Researcher: The surface this nanobody covers is a patch of strands and adjoining loops on the ATP-dependent DNA helicase PcrA from Bacillota.

The target sequence, possibly a single domain, is: MTTGFSGTVARPTHPKTAVSAAAKPAAGKPMLQLSAGDQVNHKTFGDGMVISVTPMGGDALIEVAFEQVGTKKLMLKTAGVHMTKK

The starting nanobody is: QVQLVESGGGLVQAGGSLRLSCAASERSSGILVMGWFRQAPGKEREFVAAIRFTGKRTDYADSVKGRFTISRDNNKNTISLQMNSLKPEDTAVYYCAAKNSLDNSRSAEEYAHWGQGTQVTVSS

This is the structural model for those sequences.
């Protein structure tokens, strides 16, 4: 059993479709499209490089190495409000 | 696997200039610092200069500060070392190096990737 899973064994899903993973985020505000190696700027943390992006149910956990403050793990929907892709 | 390729070495008279370049063989995700080290015959490899992935933060060995300038072209995964006012004691094999962390950029053992080196010879 996989326990680090945020509680999912099951398949929601009908969705099965990969479409949602490739689609733009919902309503009004596009979520940043980030990949490992991309450079970003965060309003608080300054310039950084994306180390990893792990999708998590409509959001993503990103690991970003910021030049001034070191590496942070951030949730993309929340952090992306304060970030731009360079 | 990241490969680093240096170029621009050669023979130059004291007081002259050279520009070294180092290119990564592919996009270098996860490389946060690139730099230059040098090794003269019979001596240990020594730190010369380093630059962070932004291109904005640099560090230099005291022996080259004011004469050498490291720079980075973010779009080409290439760093350069402009070497001015060269002296015979700058004669060495110069190595490009890269590492996946921001700390301790002067320590050669922290660098995971190394080029093959390019010879710089400064004649008096």
């Amino acid at each position: 059993m996989t326990t680090g899973f945020s509680g999912t064994v099951a398949r929601p899903t009908h969705p099965k479709t990969a479409v949602s993973a490739a689609a733009k985020p919902a309503a009004g505000k596009p979520m940043l499209q980030l990949s490992a190696g991309d450079q970003v700027n965060h309003k608080t943390f300054g310039d950084g490089m994306v180390i990893s992006v792990t999708p998590m149910g409509g959001d993503a956990l990103i690991e970003v190495a910021f030049e001034q403050v070191g590496t942070k793990k951030l949730m993309l929907k929340t952090a992306g409000v304060h970030m731009t892709k360079k | 696997q990241v490969q680093l390729v240096e170029s621009g070495g050669g023979l130059v008279q004291a007081g002259g200039s050279l520009r070294l370049s180092c290119a990564a063989s592919e996009r270098s995700s996860g490389i946060l610092v690139m730099g230059w080290f040098r090794q003269a015959p019979g001596k240990e490899r020594e730190f010369v200069a380093a630059i962070r992935f932004t291109g904005k933060r640099t560090d230099y060995a005291d022996s080259v500060k004011g004469r050498f300038t490291i720079s980075r072209d973010n779009n080409k995964n290439t760093i350069s070392l402009q070497m001015n006012s060269l002296k015979p004691e700058d004669t060495a094999v110069y190595y490009c190096a890269a590492k996946n962390s921001l700390d301790n950029s002067r320590s050669a053992e922290e660098y995971a990737h190394w080029g093959q080196g390019t010879q710089v010879t400064v004649s008096s």

How do they meet?

Modeller: Target M49 and A65 offer a nonpolar surface, with acidic D47 and E67 nearby. Binder L32 in CDR1 lies on the nonpolar pair, CDR2 reaches both acids, and L102 in CDR3 rests against E67. Numbering is sequential along each chain, with no antibody scheme. All structures and binding effects here are computed, and none is measured.

Researcher: The first step is G30L. Good idea or bad idea for binding?

Modeller: Good idea; predicted affinity rises. Glycine at this CDR1 position only grazes target M49 and I51, whereas leucine settles against A36 and I51, probably burying more nonpolar surface. Binder F53 also switches its backbone hydrogen bond from target Q39 to E67, and binder T54 gains one to E67. This becomes the parent sequence, on which the next mutation is made.

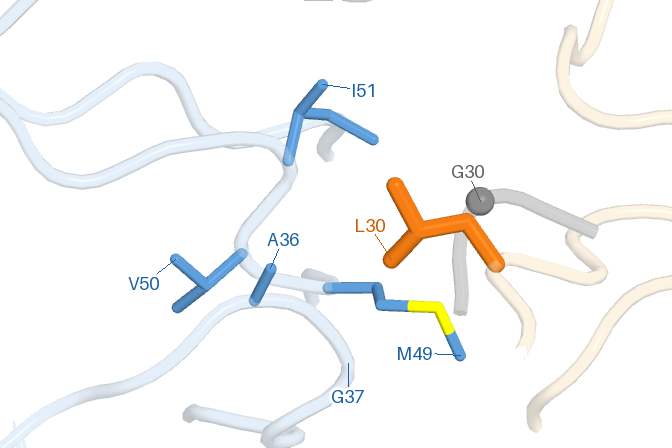
G30L near target A36, M49 and I51, with the old side chain gray, the new one orange and target residues blue. Each close-up shows one of several predicted models, with close polar atoms joined by dashes; the description keeps to bonds found in a majority of the models.

Researcher: True or false: L32N would cost the nanobody some binding.

Modeller: True, the predicted loss is large. L32 in CDR1 covers target M49, I51 and A65, and with asparagine there is no reliable model of the complex. A polar amide probably suits that greasy surface poorly. Leucine stays.

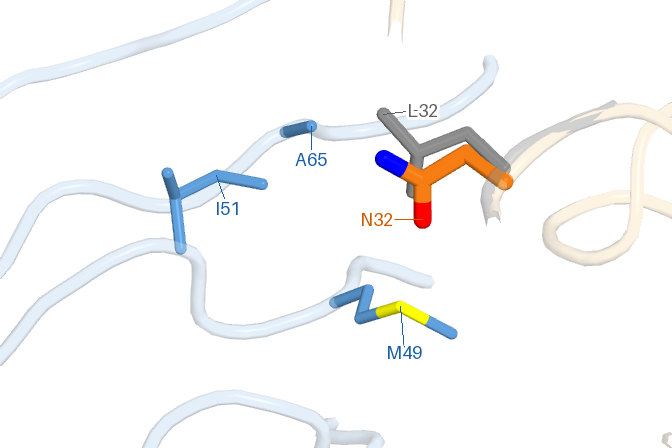
L32N laid onto the parent's pose, beside target M49, I51 and A65.

Researcher: Does I31P with R57Q help or hurt?

Modeller: It hurts predicted binding badly. In the parent, I31 in CDR1 brushes target M49 and R57 in CDR2 leans on E67. The variant cannot be placed with confidence. Proline may distort the loop, and glutamine removes a positive charge beside an acid, but the effects cannot be separated. Neither is kept.

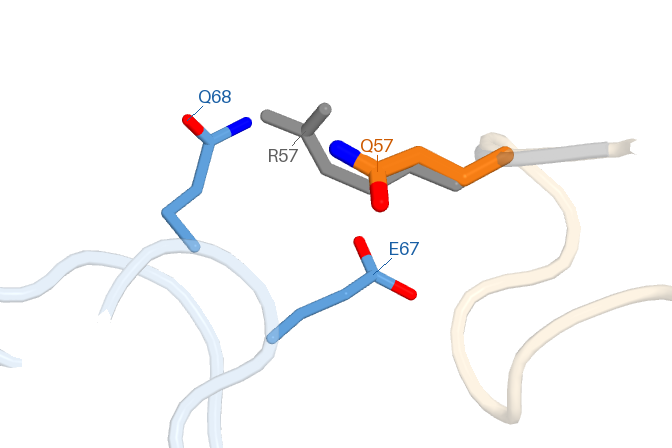
R57Q beside target E67 and Q68.

Researcher: Explain what F53Y does to binding.

Modeller: It severely impairs modelled binding. F53 in CDR2 lies across target Q39, G48, M49 and E67. Tyrosine adds only a hydroxyl, yet no dependable pose emerges. The site may disfavor a polar tip on the ring, though there are no new contacts to confirm that. The parent is unchanged.

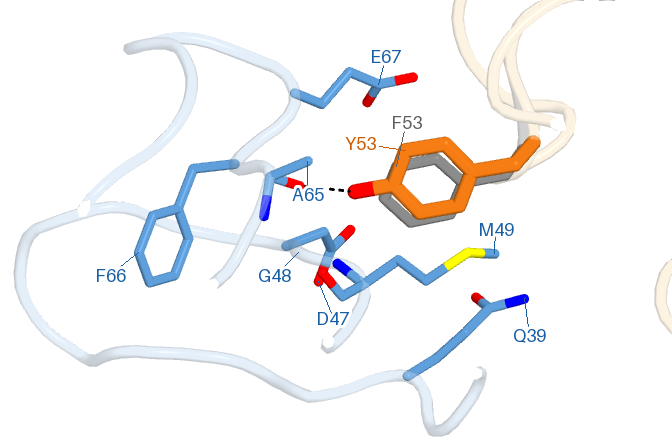
F53Y among target Q39, G48, M49 and E67.

Researcher: Is F53M expected to enhance or reduce affinity?

Modeller: It is expected to reduce it sharply, and the binding geometry becomes uncertain. Methionine is nonpolar but flexible, so I infer that the surface around target G48 and M49 needs a flat ring as well as hydrophobicity. F53 remains.

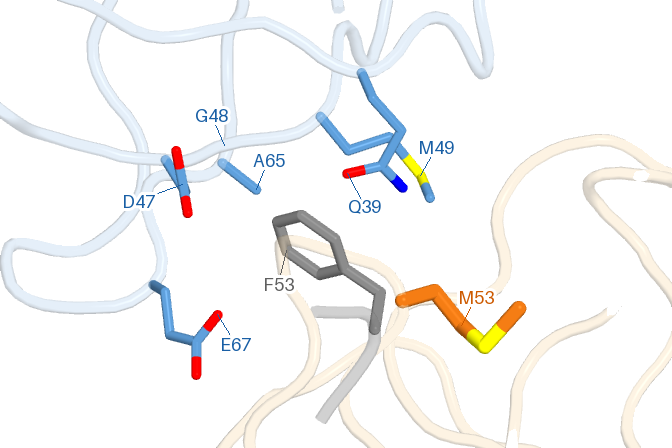
F53M among target Q39, G48, M49 and E67.

Researcher: Do F53W, R57Q and L102F together give stronger binding than the parent sequence?

Modeller: No, computed binding weakens greatly. The parent has F53 over target G48 and M49, R57 on E67 and L102 on A65, while the variant has no trustworthy placement. The bulkier rings may crowd the interface, but no single mutation can be blamed. All are discarded.

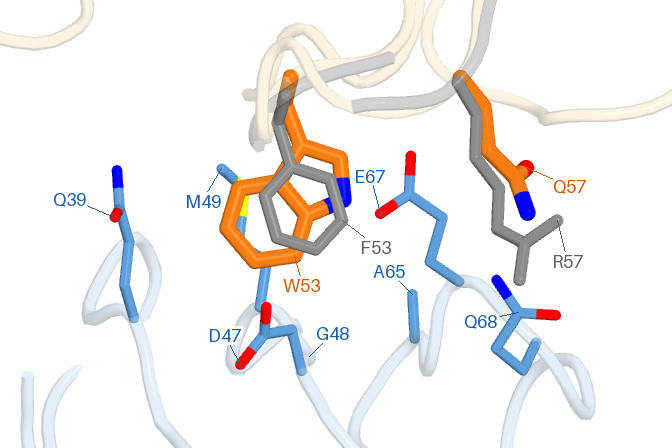
F53W and R57Q near target G48, M49, E67 and Q68.

Researcher: T54S with L102I: good idea or bad idea?

Modeller: Good idea; modelled affinity goes up. In CDR2, serine keeps threonine's contact with target D47 and its backbone and side-chain hydrogen bonds to E67, though it no longer packs against E67. In CDR3, position 102 shifts from target A65 to E67. Binder F53 also gains contact with D47, and binder R57 forms a salt bridge with E67. Those gains may outweigh binder K56 nearing the like-charged target K86. Both mutations enter the parent sequence and share the credit.

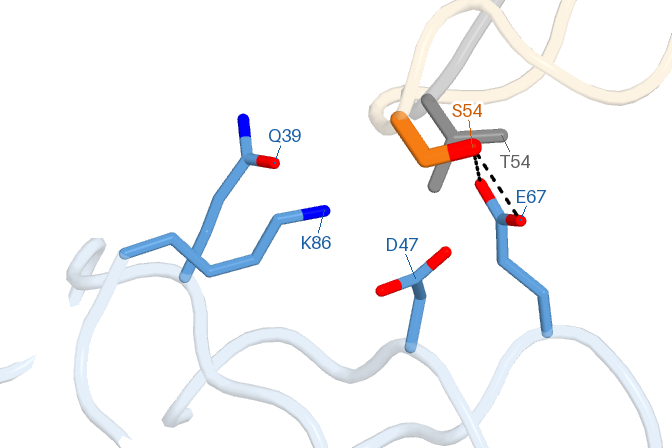
T54S near target Q39, D47, E67 and K86.

Researcher: True or false: combining N104G, S105T and S107R would cost binding.

Modeller: False; the design gains predicted binding. None of these CDR3 positions holds a lasting contact with the target, before or after, so their own contacts don't explain it. Elsewhere, binder I102 picks up target A65 and G70, and binder L32 picks up I51, which suggests an indirect effect through loop shape. All three are carried forward.

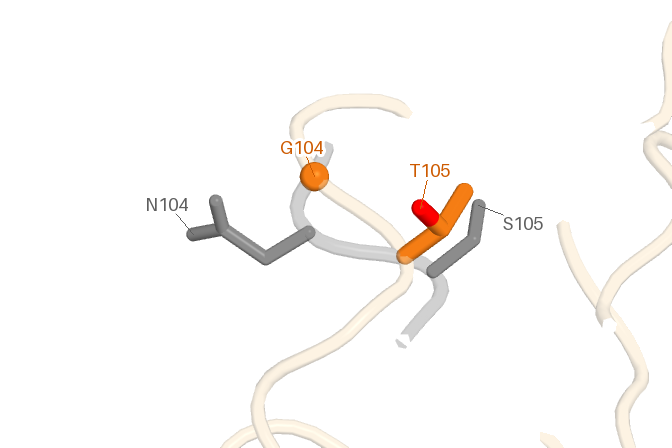
N104G and S105T, with no target residue near enough to draw.

Researcher: Does L30G help or hurt?

Modeller: It hurts, with a large predicted loss. Leucine rests on target A36 and I51, while glycine keeps no stable contact. Reversing the first step on its own supports the idea that covering this nonpolar spot matters. L30 stays.

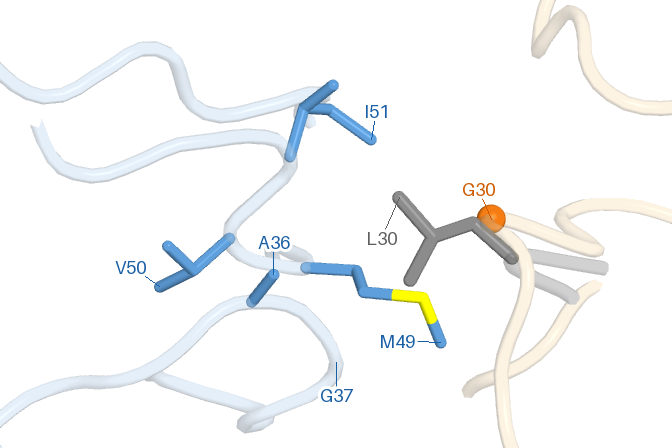
L30G near target A36, M49 and I51.

Researcher: Explain what R52S, F53W and I102L do together.

Modeller: They greatly impair predicted binding. In CDR2, S52 keeps arginine's contact with target E67 and adds a hydrogen bond, and binder R57 gains one to the E67 backbone. But W53, while still on target Q39, D47, G48 and M49, loses its packing and backbone bond with E67. L102 only skims target F66 and E67, where isoleucine covers A65, E67 and G70. Binder S54 also loses its D47 contact and backbone bond to E67. The new bonds apparently cannot pay for the looser fit, and the parent stands.

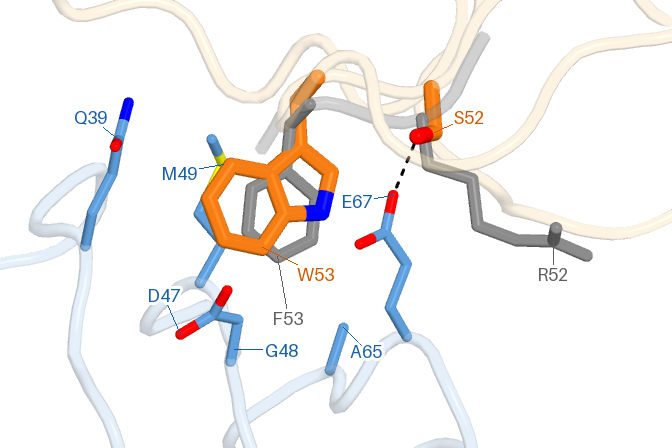
F53W and R52S near target Q39, D47, M49 and E67.

Researcher: On the present parent, is F53Y expected to enhance or reduce affinity?

Modeller: It is expected to reduce it, though less drastically than on the earlier parent. Tyrosine retains most of phenylalanine's contacts, loses the packing on target D47, and hydrogen bonds to the backbone of D47, G48, M49 and A65. Stripping water from the hydroxyl may cost more than those bonds return. Extra hydrogen bonds need not improve a design, and F53 is retained.

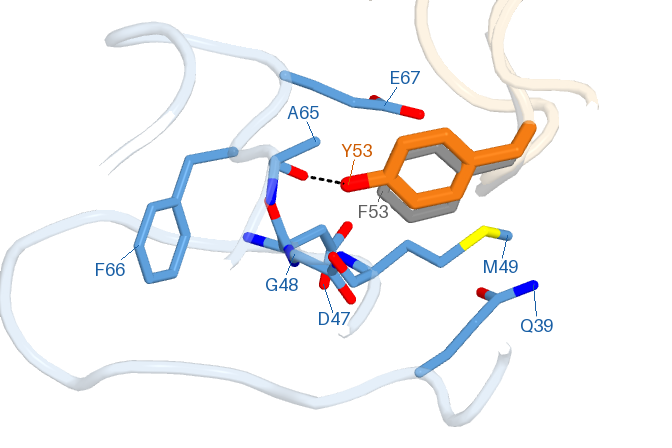
F53Y among target D47, G48, M49, A65 and E67.

Researcher: Do L30I, L32F and R52D bring stronger binding than the parent sequence?

Modeller: No, modelled binding is far weaker, and the nanobody sits differently. Position 30 leaves target A36 and I51 for A65. Position 32 keeps target M49 and A65 but trades I51 for F66 and E67, and position 52 moves from E67 to M49. Repulsion between aspartate and E67 could contribute, as could the reshaped CDR1 side chains. None is adopted.

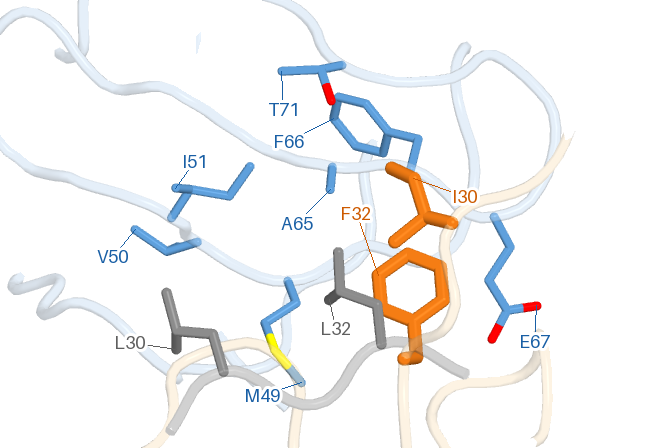
L32F and L30I near target M49, I51, A65, F66 and E67.

Researcher: L30Y with F53M: good idea or bad idea?

Modeller: Bad idea; predicted binding drops steeply. The pair alters both the leucine on target A36 and I51 and the ring over G48 and M49, and no convincing complex results. F53M alone is damaging on an earlier parent, so this step says little about tyrosine at 30. Both are dropped.

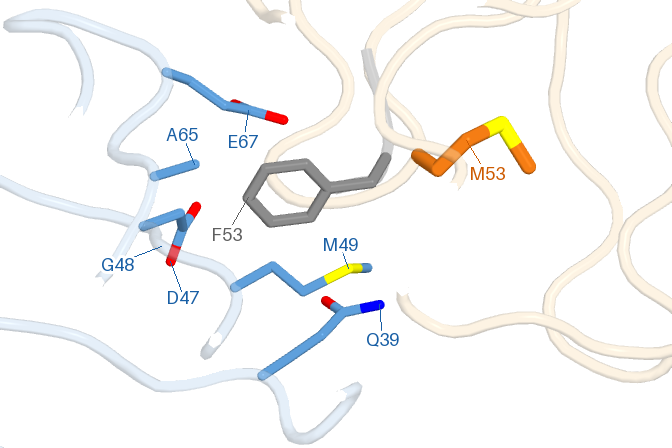
F53M laid onto the parent's pose, near target Q39, G48, M49 and E67.

Researcher: True or false: L30G with F53W would cost binding.

Modeller: True, much of the computed binding is lost. Glycine removes the side chain covering target A36 and I51, already costly by itself, and tryptophan enlarges the ring beside M49. The variant's position is too uncertain to describe new contacts, and the parent is kept.

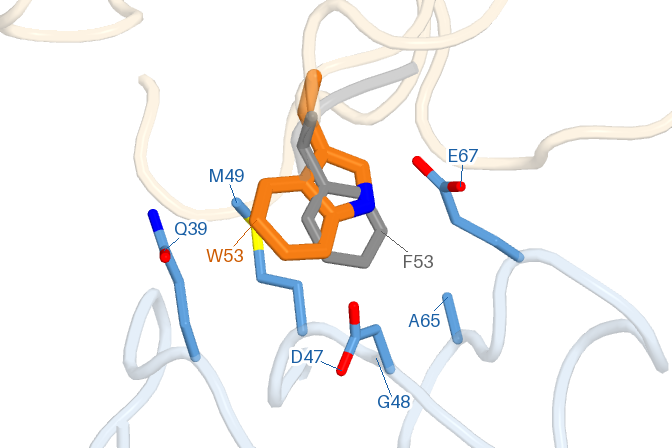
F53W near target Q39, G48, M49 and E67.

Researcher: Does the combination of R52K, F53L and I102R help or hurt?

Modeller: It hurts heavily in the prediction. All three parent residues touch target E67, and the variant finds no clear pose. Lysine keeps the charge but loses arginine's flat end, leucine gives up the aromatic ring, and arginine brings a charge where isoleucine meets target A65 and G70. Any of these could matter, and none goes forward.

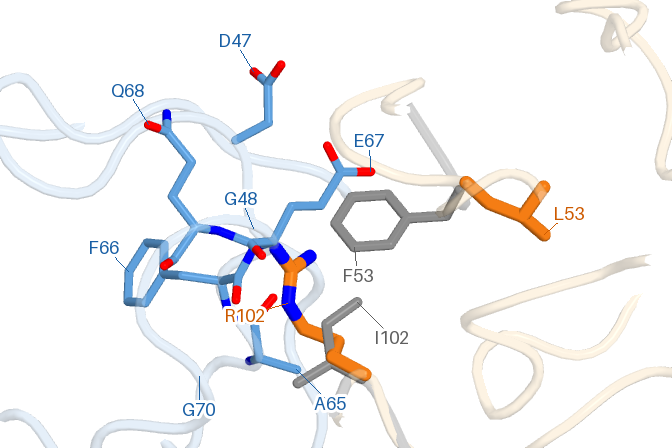
F53L and I102R laid onto the parent's pose, near target G48, A65, E67 and G70.

Researcher: Explain what F53W does by itself.

Modeller: It strongly impairs predicted binding. Phenylalanine spans target Q39, D47, G48, M49 and E67, whereas tryptophan leaves the complex unresolved. Being aromatic appears insufficient, probably because the larger ring fits this site poorly. Phenylalanine stays.

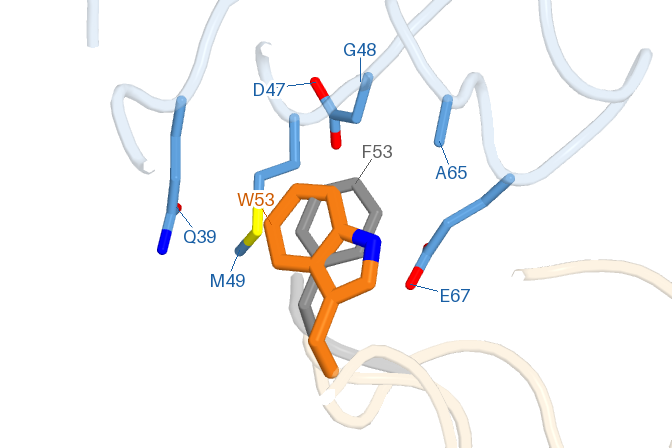
F53W among target Q39, D47, G48, M49 and E67.

Researcher: Is F53W with I102L expected to enhance or reduce affinity?

Modeller: It is expected to reduce it greatly. Binder F53 and I102 both meet target E67 in the parent, and the variant has no credible bound arrangement. Leucine does not rescue the tryptophan, which could account for the loss alone. Neither is kept.

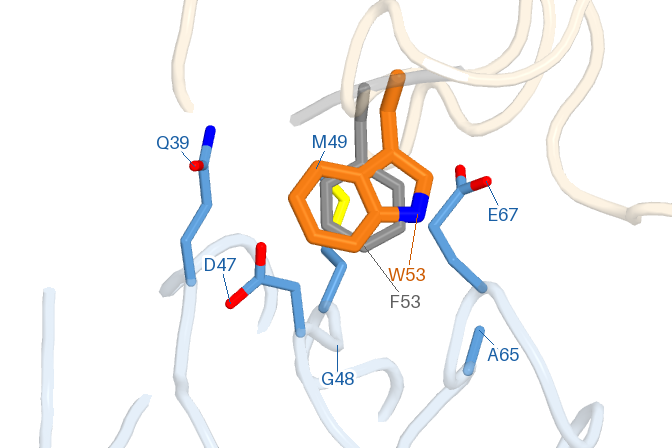
F53W beside target G48, M49, A65 and E67.

Researcher: Which design comes out best overall?

Modeller: The one carrying G30L, T54S, L102I, N104G, S105T and S107R. It is predicted to bind far better than the start, with a confidently modelled interface.

Its sequence is: QVQLVESGGGLVQAGGSLRLSCAASERSSLILVMGWFRQAPGKEREFVAAIRFSGKRTDYADSVKGRFTISRDNNKNTISLQMNSLKPEDTAVYYCAAKNSIDGTRRAEEYAHWGQGTQVTVSS

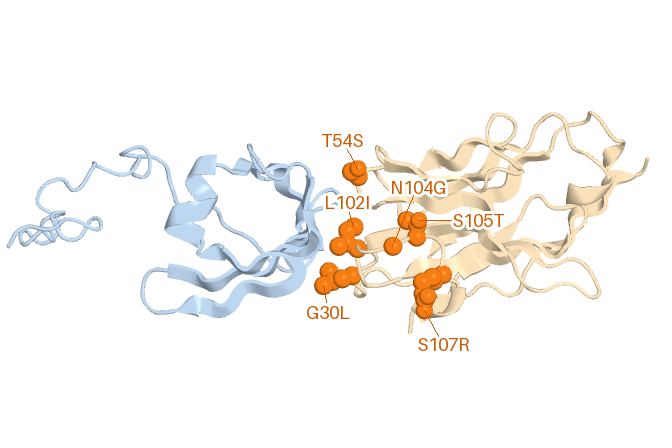
The whole final complex, with the target pale blue, the binder pale orange and side chains that differ from the start as orange spheres.

Researcher: What does this target want from a binder?

Modeller: The predictions favor phenylalanine at binder position 53, lying over target G48 and M49 between Q39, D47 and E67. They also favor leucines at binder 30 and 32 to cover target A36, M49, I51 and A65. Single mutations support all three choices.

Around that core, the favored design meets target E67 with R52, a small hydroxyl side chain at 54 and a salt bridge from R57, while binder K56 pairs with target D47. Isoleucine at 102 covers target A65, E67 and G70, perhaps helped by the rest of CDR3. These preferences are less certain, since they rest on contacts and combined mutations.

The predictions argue against glycine at 30, asparagine at 32, and a larger, more polar or nonaromatic side chain at 53, even one that offers extra hydrogen bonds.